Client: The target is a DUF2071 domain-containing protein from Natrialbaceae: MVWRDGAFLHWPVDPDRLRPHVPDRFDLETFEDRAWLSIVPFVLARAGVRDTPSAMRVTRPELNLRTYVRYRDVSGLYFFSIDIDGPWLAFLARRGLDVPCFDARQHVDGIDGQVAFSSERDDASGAPARFDAEYRPIAPPTRAQPDSLTHWLAERRRVLVPRGDRTLVAEIAHEPWSLAPAEVTIRENDLFDAADVPTPAGDPLAHYCERLEIAGSIPRFL

The starting nanobody, numbered sequentially along its chain, is: QVQLQESGGGLVAAGGSLRLSCAASGNIDTVIMYGWYRQAPGKERELVASIFYNGFTLYADSVKGRFTISRDNAKNTVYLAMASLKPEDTAVYYCAAAELYWYGAGLELLLKFNYWGQGTQVTVSS

Structure prediction before any mutation:
């Protein structure tokens, strides 16, 4: 699978204000005494899809809202919401897998390195949510330093999902991110309100990645 | 790595009832969903009922209201209770287990039934 044309939008937040919204089993992770909320718009595609017959192309926009947690000795991502353009996949993920996934009408358009991403949740099982942003790289991409905030936010190798009294972990396998600083204009964003989490103040720390190949894994219980 | 063993098949009169069992063993921590399939002579194998790890269930239209899938997590056993049986329910019934593949930092899921039991015969006489 190929992750493409995506942005990482990060806001610091008071950990005491975010803590009540994270399941009790997870420790909320912080960097320099701040918790972080991230919105990540992107496109998933199959590797080699570009030159493949259209009947074999699979591309799907995705929009997630996440924070950074620890369960026992395992650090990972916790998703507050995942919006996709796929009513059946959203239903299966939510009802069958306990993932907070919602169907949304999504449109992604790219012209000369600028991406326009719009999402409008169309799923009665969740609160309405709109997201509308444009983003582009403003410098060449680099790999983040191991001790940096950017590395701590981006180089996450696990997703953690509560499932009843157990916790599911999914491994994320890819090369390190090559991230460019990004300029972003957010025209609408009610994802924080829709997830009932604190709305952070100010402009996000923003990065862009054009493309990264990602390997799948089989999740397991902890 | 997942082993599935069906039991409870047999001969039953039309209108009767039967309960199938599927004992799961091995490395079942990767299993997200169990299903019952059936295959009548000369026909394609078809999904009859499925149950997710959280208890969510799906049924084929042909069995809705007559069949019930359930599981006992302590025994790692999945059941198919079949009522109001008809001759067209005659088939070999297979238990299957599905694994989930998760791709990358986003949600891309591929659900595959990778493990199958040997099957148990259900025969409904008119």
């Amino acid at each position: 699978m190929v992750w493409r044309d995506g942005a990482f939008l990060h806001w610091p937040v008071d950990p005491d204000r975010l803590r009540p919204h994270v399941p009790d089993r997870f420790d909320l992770e912080t960097f320099e005494d701040r918790a972080w909320l991230s919105i990540v718009p992107f496109v998933l595609a199959r590797a080699g899809v570009r030159d493949t017959p259209s009947a074999m192309r699979v591309t799907r926009p995705e929009l997630n809202l996440r924070t950074y947690v620890r369960y026992r000795d395992v650090s990972g991502l916790y998703f507050f919401s995942i919006d996709i353009d796929g009513p059946w996949l959203a239903f299966l993920a939510r009802r069958g897998l306990d993932v907070p996934c919602f169907d949304a009408r999504q449109h992604v358009d790219g012209i000369d390195g600028q991406v326009a991403f719009s999402s409008e949740r169309d799923d009665a099982s969740g609160a309405p949510a709109r997201f509308d942003a444009e983003y582009r790289p403003i410098a060449p991409p680099t790999r983040a330093q191991p001790d940096s905030l950017t590395h701590w936010l981006a180089e996450r190798r696990r997703v953690l999902v509560p499932r009843g009294d157990r916790t599911l972990v999914a491994e994320i396998a890819h090369e390190p991110w090559s991230l460019a600083p990004a300029e972003v204009t957010i025209r609408e964003n009610d994802l924080f309100d829709a997830a009932d989490v604190p709305t952070p103040a100010g402009d996000p720390l923003a990065h862009y990645c054009e493309r990264l190949e990602i390997a799948g894994s089989i999740p397991r219980f902890l | 790595q997942v082993q599935l063993q069906e039991s409870g098949g047999g001969l039953v009169a039309a209108g009767g009832s039967l309960r199938l069992s599927c004992a799961a063993s091995g490395n079942i921590d990767t299993v997200i969903m169990y299903g019952w399939y059936r295959q009548a002579p000369g026909k394609e194998r078809e999904l009859v009922a499925s149950i997710f790890y959280n208890g969510f269930t799906l049924y084929a239209d042909s069995v809705k209201g007559r069949f019930t899938i359930s599981r006992d997590n302590a025994k790692n056993t999945v059941y198919l209770a079949m009522a109001s049986l008809k001759p067209e329910d005659t088939a070999v019934y297979y238990c299957a287990a599905a694994e989930l593949y998760w791709y990358g930092a986003g949600l891309e899921l591929l659900l595959k039934f990778n493990y199958w039991g040997q099957g148990t015969q259900v025969t409904v006489s008119s």

Consultant: All structures and binding outcomes here are computed, and none has been checked by experiment.

Client: What does Y103F in CDR3 do?

Consultant: Predicted affinity is about the same, so the starting design stays the baseline. Either ring lies against the target's M1, A215 and G216, which suggests that the tyrosine hydroxyl adds little.

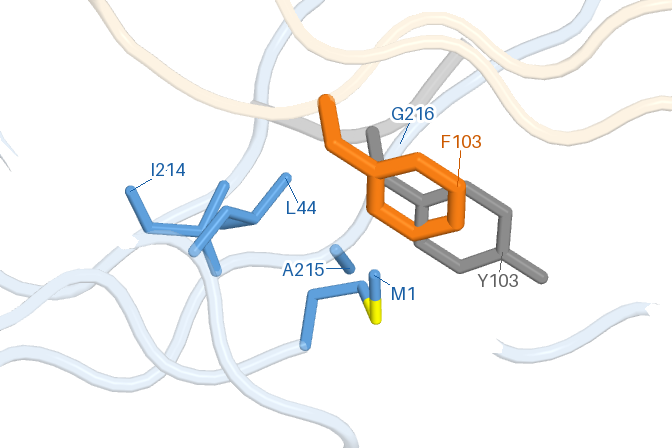
Y103F near target M1, A215 and G216, with the old side chain gray, the new one orange and target residues blue. Throughout, dashed lines are the polar contacts of just the one model drawn; the description keeps to bonds found in a majority of the models.

Client: How about D29A and T30G in CDR1, with Y53R in CDR2?

Consultant: This mutant is a poorer predicted binder and is dropped. In the baseline, D29 grazes target F221, T30 rests on target I218, and Y53 hydrogen-bonds to the target's D98, R163 and L97 backbone. The mutant cannot be placed reliably, so its contacts are unknown. Arginine might repel target R163, and glycine has no side chain to offer I218, but no swap can be singled out.

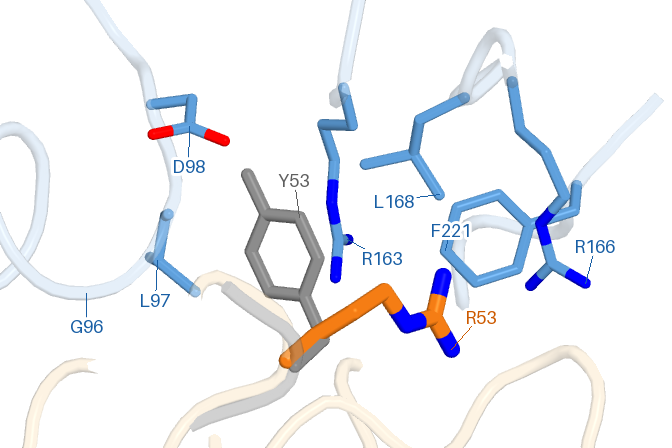
Y53R laid onto the baseline pose, near target L97, D98 and R163.

Client: And D29N with L107K in CDR3?

Consultant: The predicted effect is negative, and the baseline stands. L107 sits against the target's I82 and C101 while its backbone hydrogen-bonds to target E62. No dependable binding geometry emerges for the mutant. Burying a charge among nonpolar side chains seems a likelier cause than altering the peripheral D29.

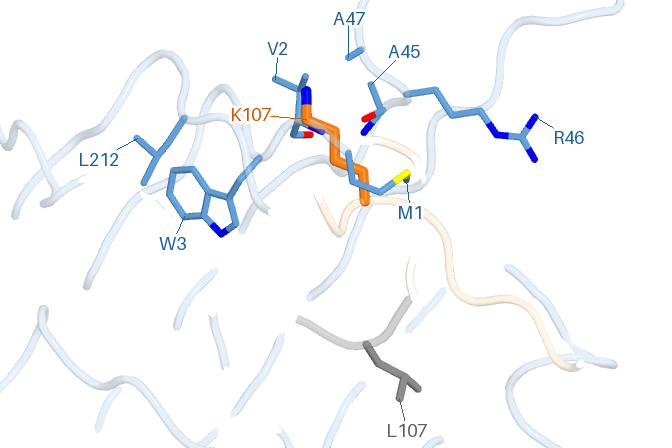
L107K laid onto the baseline pose, with target M1, W3 and R46 among the residues drawn.

Client: What happens with L100I and L107M, both in CDR3?

Consultant: Predicted affinity is higher, and this becomes the baseline. I100 keeps leucine's contacts with target L97 and P219 and adds L92. M107 retains the backbone bond to target E62 and the contact with I82, and trades C101 for I84, A93 and V99. Elsewhere, binder A105 picks up target I214, while binder Y53 lets go of target L97. Flexible methionine may fill its hydrophobic pocket more fully, though either swap could be responsible.

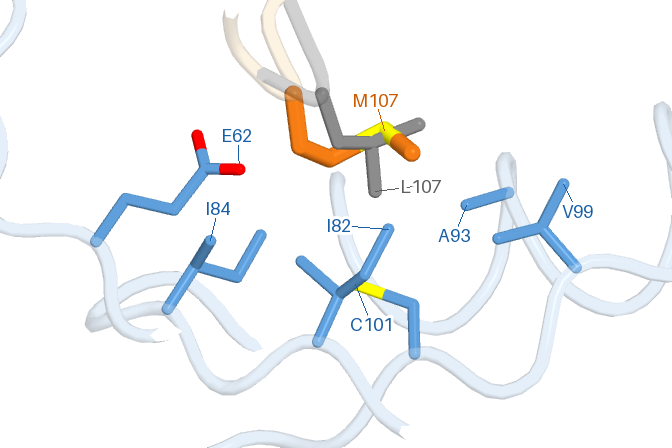
L107M among target E62, I82, I84, A93, V99 and C101.

Client: What about I100P, G106L and L111I in the same loop?

Consultant: That gives a poorer predicted binder, with no trustworthy placement, so the swaps are discarded. In the baseline, I100 touches target L92, L97 and P219, L111 touches target L92, and G106 just brushes the target's F42, L44, E62 and I214. Proline could distort the loop, or leucine could crowd the space that glycine leaves open.

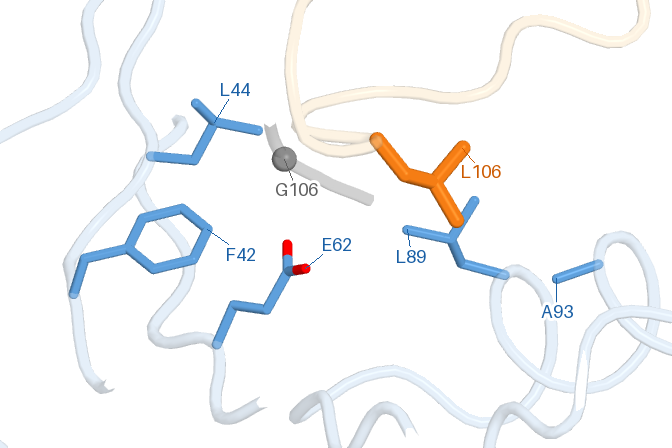
G106L laid onto the baseline pose, near target F42, L44 and E62.

Client: What does Y53D do alone?

Consultant: The predicted effect is positive, and D53 joins the baseline. Tyrosine touches target G96, R163 and F221 and hydrogen-bonds to R163. Aspartate gives up G96, keeps F221 and forms a salt bridge with R163. Nearby, binder I32 gains target L168 and F221, and binder N54 gains R163, although a few contacts fade elsewhere. Charge pairing is the likely benefit, consistent with the loss in the mutant carrying arginine here.

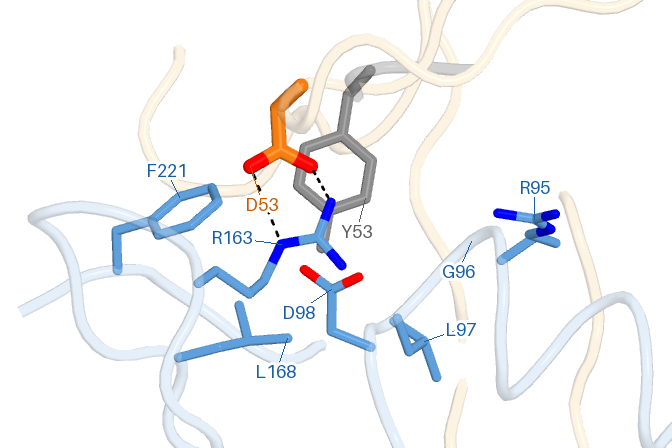
Y53D near target G96, R163 and F221.

Client: How do F52I and F56H in CDR2 fare?

Consultant: Predicted affinity is far lower, and neither swap is kept. F52 covers the target's L92 and G96, and F56 lies against its F91 and R95, all in a helical stretch. The mutant has no convincing docked arrangement. Removing one ring and making the other smaller and more polar probably weakens the cover over this helix.

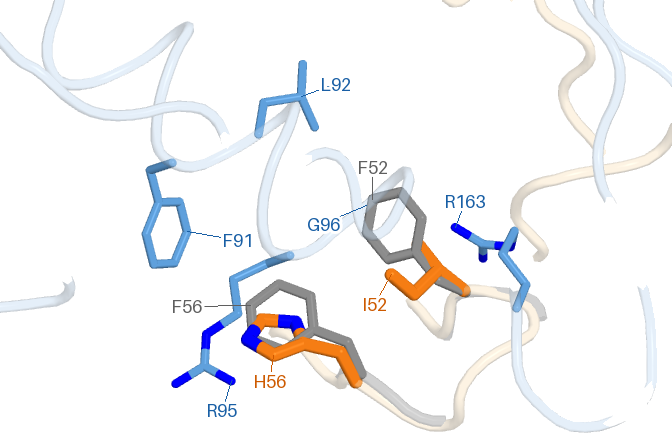
F52I and F56H laid onto the baseline pose, near target F91, L92, R95 and G96.

Client: And I32M in CDR1 with F52W?

Consultant: This is a better predicted binder and the new baseline. I32 touches target L97, L168 and F221, whereas M32 keeps only L168. W52 retains target G96 but loses L92, and binder I100 loses target L97. A broad indole may lie well over glycine, which leaves the helix backbone exposed, but these shrinking contacts do not explain the gain.

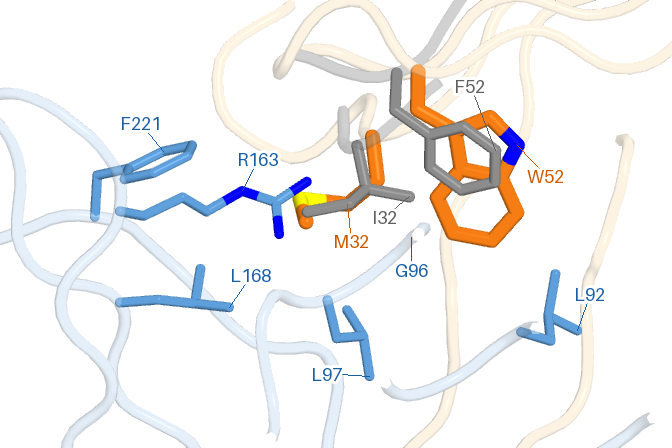
I32M and F52W near target L92, G96, L97, L168 and F221.

Client: What about N54R and F56Y in CDR2?

Consultant: The predicted effect is strongly negative, so the baseline holds. N54 hydrogen-bonds to target D98 and the backbone of target R95. R54 makes a salt bridge with D98, but loses the backbone bond and brings its positive charge close to target R163. Y56 keeps target F91 and loses R95. A new salt bridge between binder D29 and target R166 does not rescue the mutant. Repulsion and a loosened grip on the helix may both contribute.

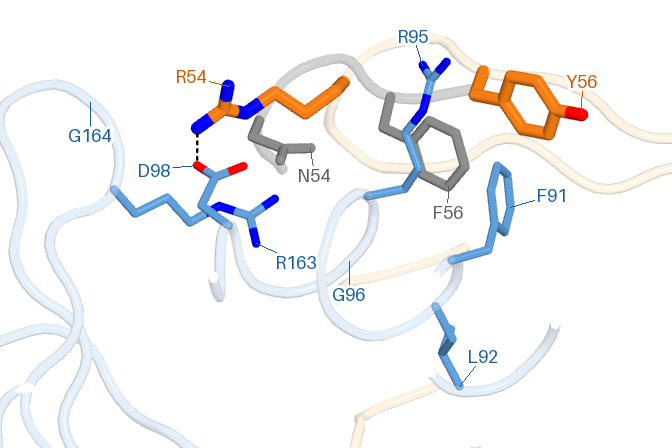
N54R and F56Y near target F91, R95, D98 and R163.

Client: What comes of L58G in CDR2 with L109F in CDR3?

Consultant: Predicted affinity is essentially unchanged, and the baseline stays. Glycine gives up leucine's contact with target W88. F109 keeps the target's L89, A93 and L97 and adds L92, while binder I100 regains target L97. The gains and the loss may cancel, or both may be minor.

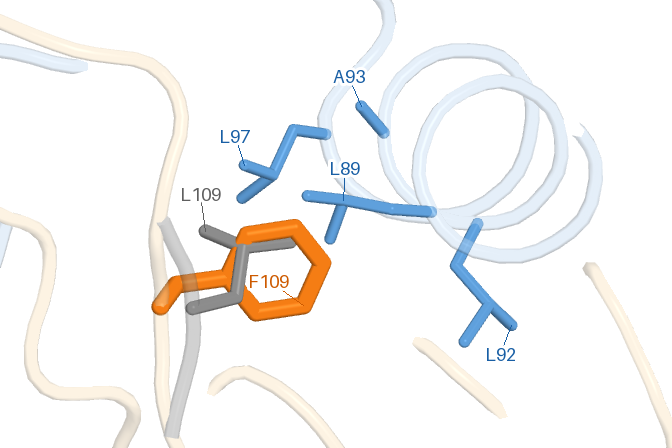
L109F beside target L89, L92, A93 and L97.

Client: And G55D in CDR2?

Consultant: The predicted effect is neutral, so it is not adopted. Neither residue makes a lasting contact with the target, leaving the new charge without a partner there. Binder M107 loses a backbone hydrogen bond to target R60, apparently at little cost.

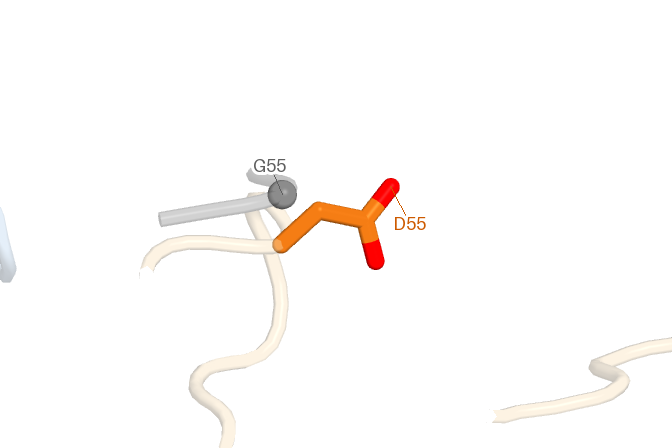
G55D, with no target residue close enough to be drawn.

Client: What do A105P and G106Y do in CDR3?

Consultant: They make a poorer predicted binder and are set aside. A105 touches target I214, whereas P105 meets target F79, V159 and I172 and makes a backbone hydrogen bond to N64. Where glycine only skims the surface, Y106 presses against the target's W3, F42, L44, I172 and I214. Binder W102, however, loses target V159. The added contacts do not account for the decline, but a rigid proline beside a bulky ring may strain the loop.

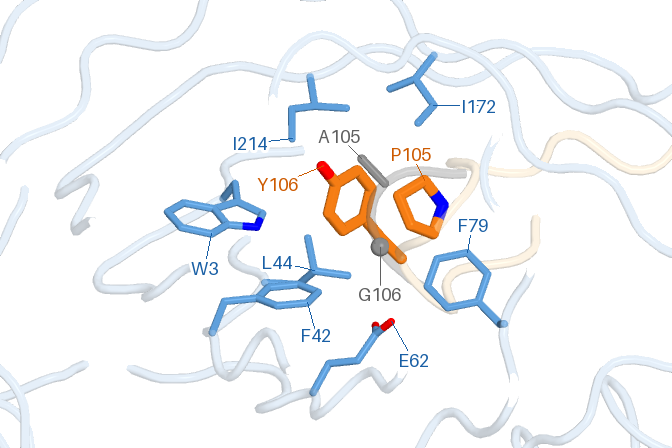
A105P and G106Y near target W3, F42, L44, F79, I172 and I214.

Client: How about M33I in CDR1, with A105I and L110A in CDR3?

Consultant: Predicted affinity is higher, and all three swaps enter the baseline. I105 keeps alanine's contact with target I214 and extends to I172 and W177, while binder I100 regains target L97. Binder positions 33 and 110 make no persistent target contact before or after. Filling the hydrophobic patch beside 105 is the most direct explanation, though the other swaps could help by shaping the loops.

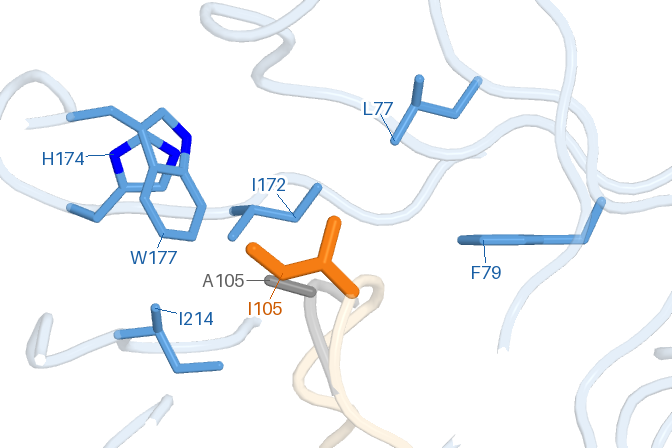
A105I near target I172, W177 and I214.

Client: What happens with I105L, E108I and L109H in CDR3?

Consultant: This is a far poorer predicted binder, and the baseline is retained. L105 leaves the target's I172, W177 and I214 for W3 and F42. Replacing E108 removes its salt bridge with target R60 and shifts that position from target M1 to L97. Position 109 goes the opposite way, from target L89 and L97 to M1. Binder Y101 also loses its hydrogen bond to the target's G216 backbone. The loop seems to rearrange, perhaps because a charged position turns greasy while a greasy one turns polar.

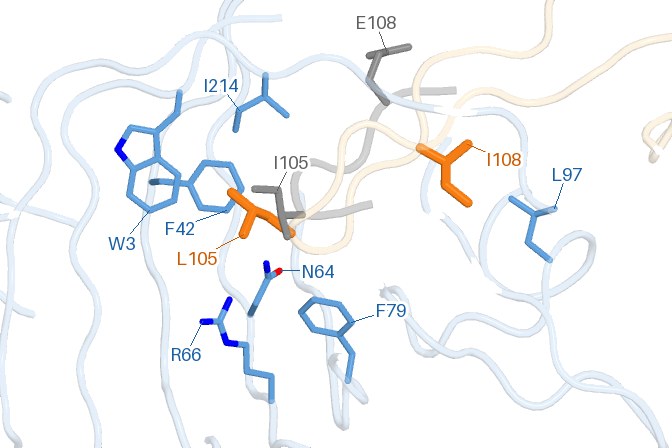
I105L and E108I, with target W3, F42, L97 and I214 among the residues drawn.

Client: And G106A with L109I?

Consultant: Predicted affinity hardly moves, so the baseline remains. Alanine makes firmer contact than glycine with target F42 and L44, while I109 keeps target L89 but loses L97. Binder E108 gains target L44, and binder M107 loses target L89. A methyl group seems to fit at 106, whereas both mutants with bulky residues there fare worse.

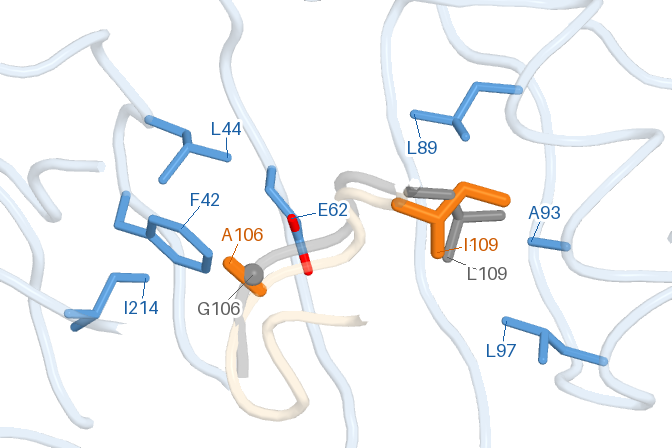
G106A and L109I near target F42, L44, L89 and L97.

Client: Which design comes out best overall?

Consultant: The one carrying I32M, M33I, F52W, Y53D, L100I, A105I, L107M and L110A. It is a far better predicted binder than the start, with a confidently modelled interface.

Its sequence is: QVQLQESGGGLVAAGGSLRLSCAASGNIDTVMIYGWYRQAPGKERELVASIWDNGFTLYADSVKGRFTISRDNAKNTVYLAMASLKPEDTAVYYCAAAEIYWYGIGMELALKFNYWGQGTQVTVSS

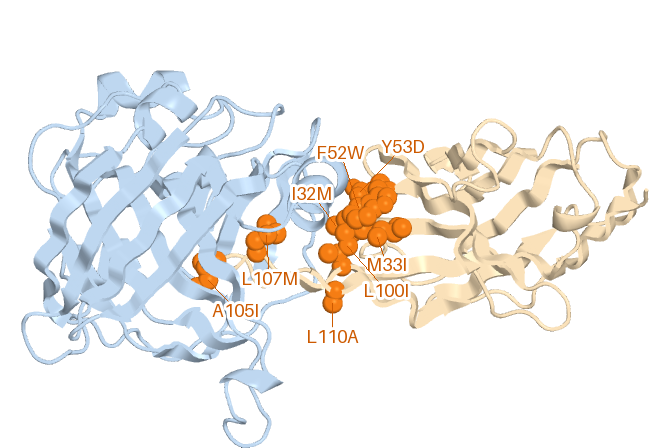
The final complex, with the target pale blue, the binder pale orange and side chains that differ from the start as orange spheres.

Client: So what does this target want from a binder?

Consultant: The predictions favor a largely hydrophobic CDR3. Binder W102, never varied, lies against target L97, V99, V159, V161, A170 and P219 and pairs its backbone with target S217. Isoleucine suits binder position 100 against target L97, and position 105 against target I172, W177 and I214. Methionine suits 107, by target I82, I84 and A93. Position 103 accepts tyrosine or phenylalanine, 106 appears to need a small residue, and 109 a nonpolar one. Binder E108 supplies a salt bridge to target R60.

In CDR2, the predictions favor tryptophan at 52 and phenylalanine at 56 over the target's helix, aspartate at 53 facing target R163, and asparagine at 54 bonding to target D98 and the R95 backbone. The clearest evidence is for D53, since the other gains come from combined swaps.

The features to avoid also come from combined swaps, so they are less certain: positive charge at binder positions 53, 54 or 107, proline at 100 or 105, bulk at 106, more polar rings at 56, and trading the charged and nonpolar roles of 108 and 109.